The target is a Tol-pal system-associated acyl-CoA thioesterase from Gammaproteobacteria: MEQKIDTFELPIRVYYEDTDAGGIVYHSTYLNFMERARTEWLMAKGVNLNTHAATANEMFVVRKLEIEYLQPAYLCDDLVVRSSIIKRSRTRALFEQIIMRNDEVLTKGIVEIVALDVESRRPKALPKFF

The starting binder is a nanobody, numbered sequentially along its chain: QVQLVESGGGLVQAGGSLRLSCAASGRSFSSYVFAWFRQAPGKEREFVAAVLRSGSTNYADSVKGRFTISRDNAKNTVFLQMNSLKPEDTAVYYCAASRGGVLVGNENSYDYWGQGTQVTVSS

Predicted starting complex, target first:
Amino acid sequence: MEQKIDTFELPIRVYYEDTDAGGIVYHSTYLNFMERARTEWLMAKGVNLNTHAATANEMFVVRKLEIEYLQPAYLCDDLVVRSSIIKRSRTRALFEQIIMRNDEVLTKGIVEIVALDVESRRPKALPKFF
Amino acid sequence: QVQLVESGGGLVQAGGSLRLSCAASGRSFSSYVFAWFRQAPGKEREFVAAVLRSGSTNYADSVKGRFTISRDNAKNTVFLQMNSLKPEDTAVYYCAASRGGVLVGNENSYDYWGQGTQVTVSS
């Protein structure tokens, strides 16, 4: 299976805290895995998360999220979050985020990110690294 | 945590083929993303191909359709099959690996590097 050169891949291990009493990952926890992957993607692009809002006067927020749960993840699973940008405009980007166990797709997400001006709280142009 | 040793480089005529191998020693081969990068004299090192943990592959546009990356988890080896070689493919080829988050085409995402193997394509 061929992926785009700008694909980002993050390994994640499922721990007790991620699961219910039956060892199944909570539906909301997949959103946290996707957020971790987007955070790591920003750091891989060179963003200093501690200072970015102050130095660049911009922040990134989720405007919309669509998620499809196909198969459950379980305690001790080794997962991979594969992330790529599938569409962009001046102020918004759509991430496709796929959570996999080996080659099996467990969860799919389409996540719309908006760049905001920190002072005005209004949309601003995405930086070029998107 | 992993050591990488490339082999299979050499001199080949344009239109020919070579197969590069990257032997990985250490633990947890299946947890790594592996990639090939190359560097021609006087140029910056560039991405060639990657094989992800899932087995999915990525290629630079300049090699797509001619090169195939693969991994053999039983033998702890990564391969780059290079067909229809051109003089422009002449470079030192490096195997690289990462266990963490990886921006696939970005050399800064890779923590472990081999010493490289020379590929020379004559016209």

The site centers on the target's N-terminal segment and the strand that follows it. Binder CDR3 runs alongside, with V102, V104 and G105 making backbone hydrogen bonds to target E9, T7 and I5, while L103 reaches a neighboring helix. CDR2 meets the strand through L52 and R53, and framework F47 rests on target I5. All structures and binding effects described here are computed, and none has been measured. Every mutation is in the binder and is compared with the reference, the best design up to that point.

V102G removes the side chain of the CDR3 residue whose backbone pairs with target E9. The calculation strongly disfavors the variant and finds no reliable bound arrangement. Glycine can form the same backbone bond, so valine's contribution is probably conformational: its branched side chain favors an extended backbone, whereas glycine loosens the loop.

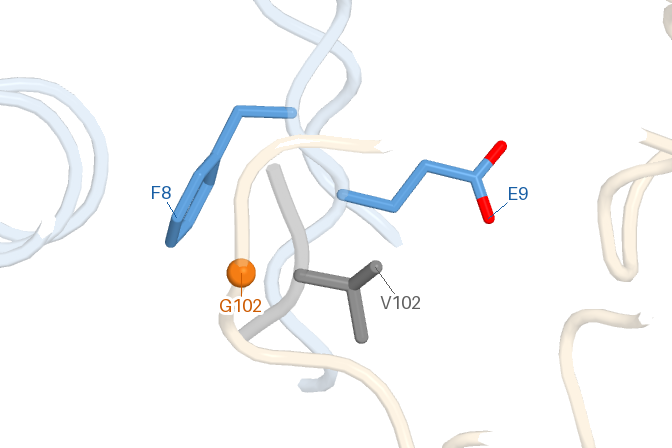
V102G beside target F8 and E9, with the old side chain in gray, the new one in orange and target residues in blue. Each close-up shows one of several predicted models, with close polar atoms joined by dashes; the discussion ignores those that don't recur across predictions.

Y59V shrinks a CDR2 residue that has no consistent contact with the target. Predicted binding is essentially unchanged, and the reference stands. Valine grazes target E2, and binder R53 loses its packing and backbone hydrogen bond with E9 at no evident net cost.

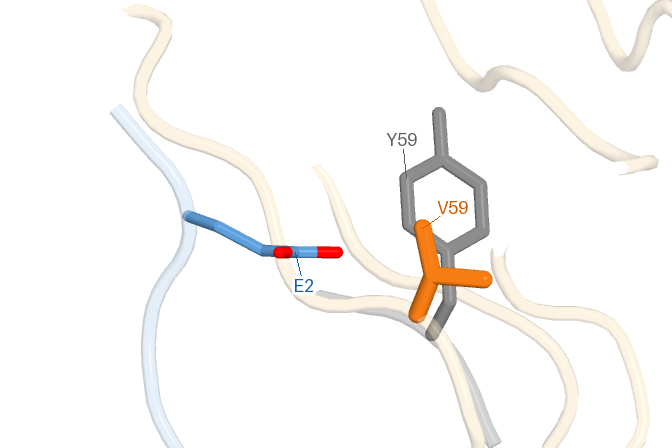
Y59V and target E2.

L103I alters a CDR3 side chain that lies against target D6 and F8 and the helix residues A44 and K45. This variant is predicted to bind more weakly, so leucine stays. Isoleucine keeps all those neighbors and adds W41, so the contacts alone do not explain the loss. Branching closer to the backbone may fit this space less comfortably.

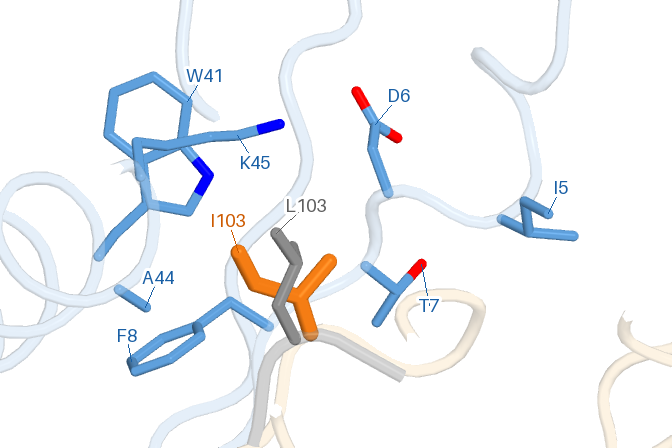
L103I among target D6, F8, W41, A44 and K45.

R53N replaces a CDR2 arginine that forms a salt bridge with target E9, hydrogen-bonds to it through the backbone, and lies against E9, P11 and V80. Much weaker binding is predicted, and the mutation is dropped. Asparagine only brushes P11, and the nanobody shifts, bringing its L52, S54 and N58 into new contacts with target V80, D78 and E9, respectively. A short, neutral side chain apparently cannot replace arginine's reach and charge.

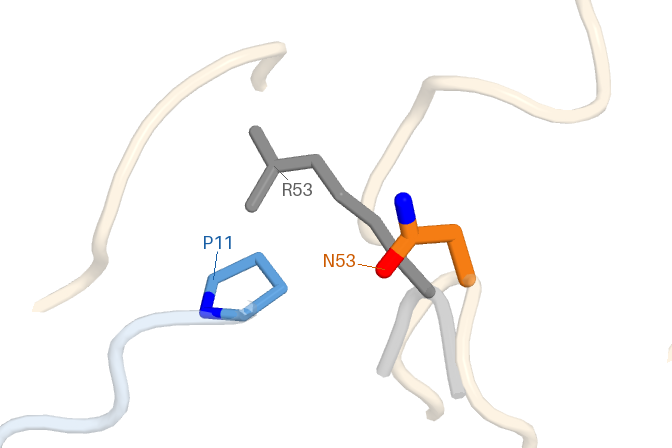
R53N near target P11, with the earlier binder superimposed on the new pose.

S56D puts a negative charge on a CDR2 position that only skims target R82. The calculation favors this variant, which becomes the reference. Aspartate forms a salt bridge with R82, and the gain probably comes from turning a marginal contact into a complementary charge pair.

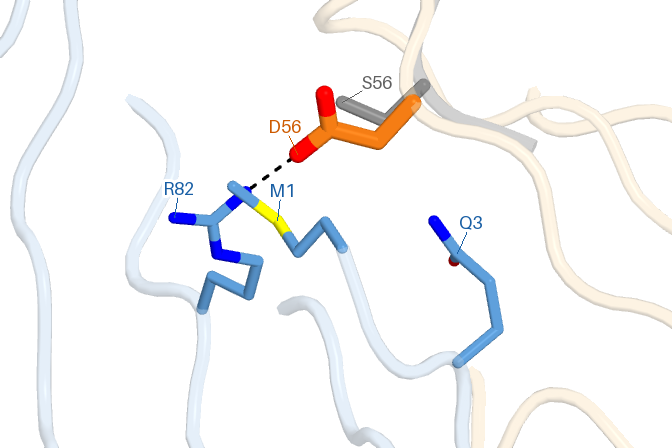
S56D with target M1, Q3 and R82.

N58H changes a CDR2 asparagine that hydrogen-bonds to the backbone of target K4. The calculation shows no clear preference, and asparagine remains. Histidine gives up the hydrogen bond and rests against T7, which looks like an even exchange.

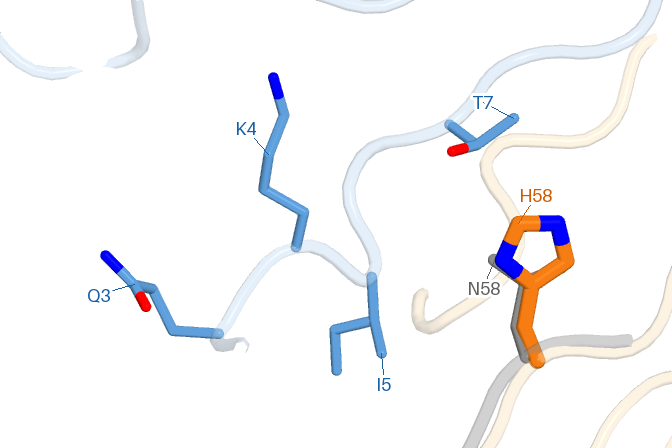
N58H beside target Q3, K4, I5 and T7.

Y59F removes the hydroxyl from a tyrosine that, in this reference, lightly touches target Q3 and I5. Predicted binding holds level, so the mutation is not adopted. Phenylalanine stays in faint contact with I5, suggesting that the hydroxyl contributes little.

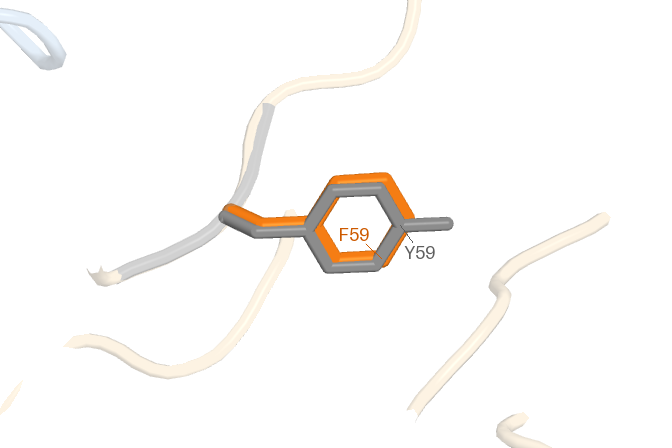
Y59F, with no target residue near enough to be drawn.

R53K keeps the positive charge of the residue that pairs with target E9 and covers P11 and V80. The variant is predicted to bind far more weakly and is set aside. Lysine makes only glancing contact with all three, and the salt bridge is gone. Binder S54 trades its contact with M100 for a hydrogen bond to R82, and D56 settles against R82, without making up the loss. Charge alone seems insufficient: arginine's longer reach and flat guanidinium group probably allow it to pair and pack at once.

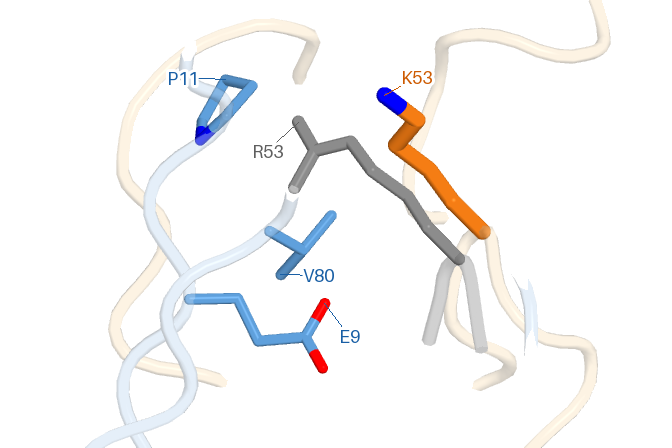
R53K with target E9, P11 and V80.

R53D reverses the charge of that same partner of target E9, P11 and V80. It is heavily disfavored by the calculation, and arginine is retained. No dependable pose emerges. Aspartate lacks the reach that the asparagine and lysine variants suggest is needed, and it would probably also repel E9.

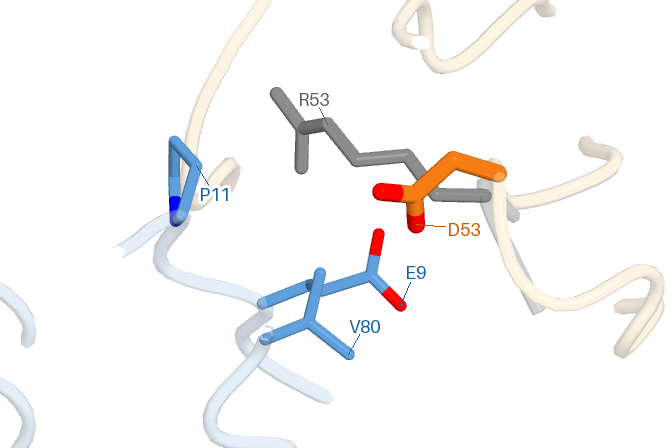
R53D superimposed on the earlier design's pose, with target E9, P11 and V80.

S54D introduces an acid at a CDR2 position that rests on target M100. Tighter binding is predicted, and the variant, carrying D54 and D56, takes over as the reference. The new aspartate forms a salt bridge with R82 and contacts target D103, while binder L52 also meets R82. There are apparent costs: D54 sits near the like charge of E9, and binder R53 loses its backbone bond to E9 and its packing on E9 and V80, though it keeps the salt bridge. The added pairing with R82 seems to outweigh them.

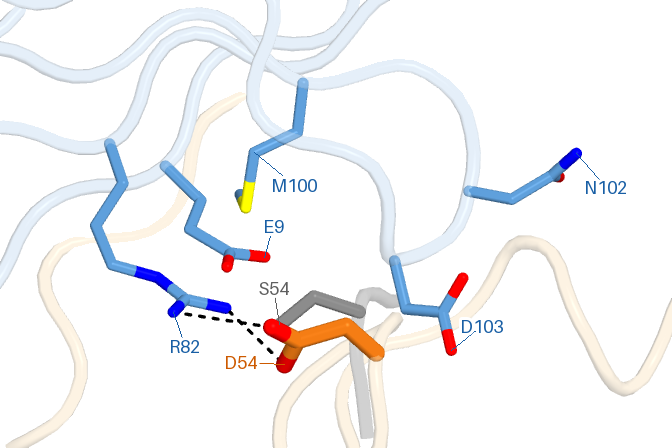
S54D among target E9, R82, M100, N102 and D103.

N58V substitutes a small hydrophobic residue for an asparagine now in only loose contact with target K4, I5 and T7. This variant is predicted to bind more tightly and becomes the reference, with both aspartates retained. Valine nestles against Q3 and I5. Binder L52 moves from R82 to Q3, and D56 gains packing and a hydrogen bond with the backbone of M1. A compact nonpolar side chain seems to help the target's N-terminus lie against CDR2.

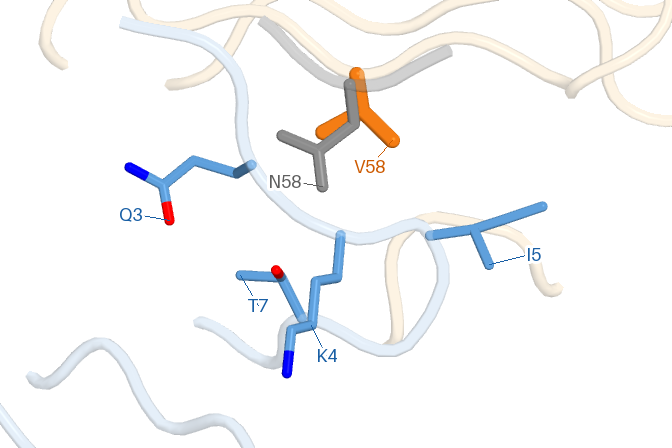
N58V alongside target Q3, K4, I5 and T7.

V58Q places a longer, polar side chain where valine meets target Q3 and I5. The calculation disfavors it, and valine is kept. Glutamine turns to T7, as histidine did, and forms a hydrogen bond there. Binder V104 gains contact with I5, but L52 leaves Q3 for R82 and D56 loses M1. The new hydrogen bond is probably worth less than the lost fit along the N-terminus.

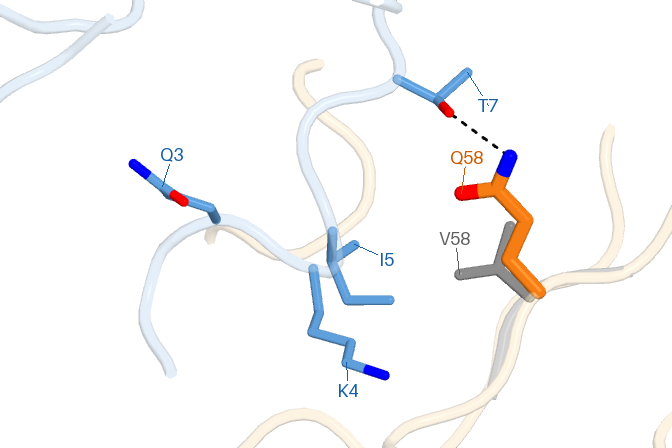
V58Q alongside target Q3, K4, I5 and T7.

G105D adds a side chain to the CDR3 glycine that shares a backbone hydrogen bond with target I5. Little change in binding is predicted, and glycine stays. Aspartate lies against I5 in place of that bond, while binder L52 gains R82 and L103 loses D6. These shifts appear to cancel.

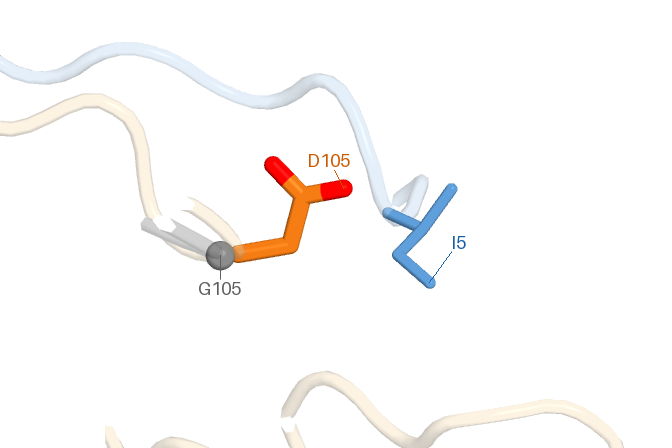
G105D next to target I5.

R99Q removes the charge from a CDR3 residue that just reaches target P11. The calculation is indifferent, and the reference is unaltered. Glutamine touches P11 just as lightly, so this arginine, unlike R53, appears to be peripheral.

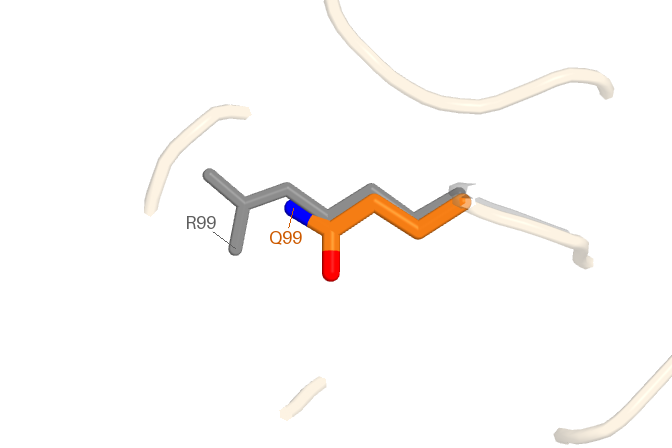
R99Q, with no target residue within drawing range.

Y59K brings a positive charge to a position where tyrosine now lies against target E2. Predicted binding is about the same, so tyrosine remains. Lysine only grazes E2 and forms no salt bridge, while binder V58 gains contact with K4. Proximity to an opposite charge may offer little when the two groups do not pair.

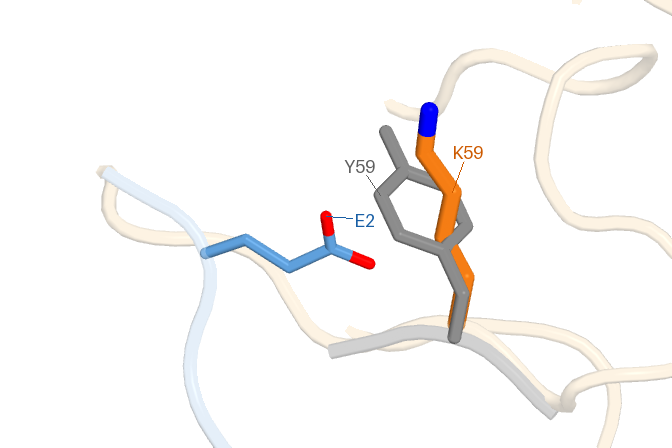
Y59K near target E2.

The best design carries S54D, S56D and N58V and is predicted to bind far more tightly than the starting nanobody, with a confidently modelled interface: QVQLVESGGGLVQAGGSLRLSCAASGRSFSSYVFAWFRQAPGKEREFVAAVLRDGDTVYADSVKGRFTISRDNAKNTVFLQMNSLKPEDTAVYYCAASRGGVLVGNENSYDYWGQGTQVTVSS

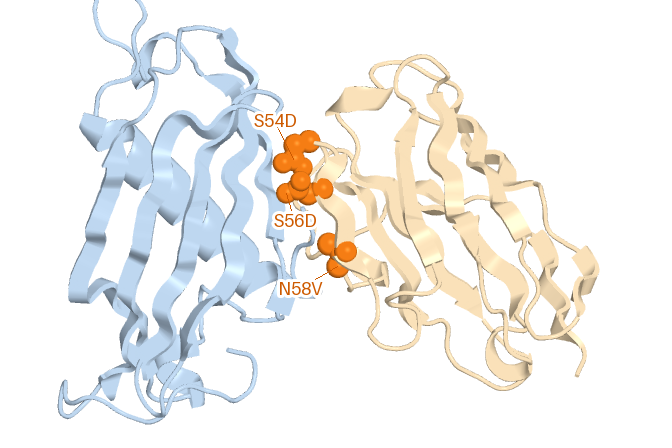
The final complex, with the target in pale blue, the binder in pale orange and the side chains that differ from the start as orange spheres.

Against this target, the predictions favor a binder that follows the N-terminal segment backbone to backbone. CDR3 pairs with target I5, T7 and E9, and in the final model binder T57 extends the pairing to M1 and Q3, with framework K64 forming a salt bridge to E2. Around this scaffold, the preferred side chains are valine at binder position 102, leucine at 103 against target F8 and the helix, arginine at 53 for E9 and P11, aspartates at 54 and 56 for R82, and a compact hydrophobic valine at 58 for Q3 and I5. Positions 59, 99 and 105 tolerate the substitutions tried without predicted gain. The calculations argue against glycine at 102, isoleucine at 103, glutamine in place of valine at 58, and every tested replacement of R53, even lysine.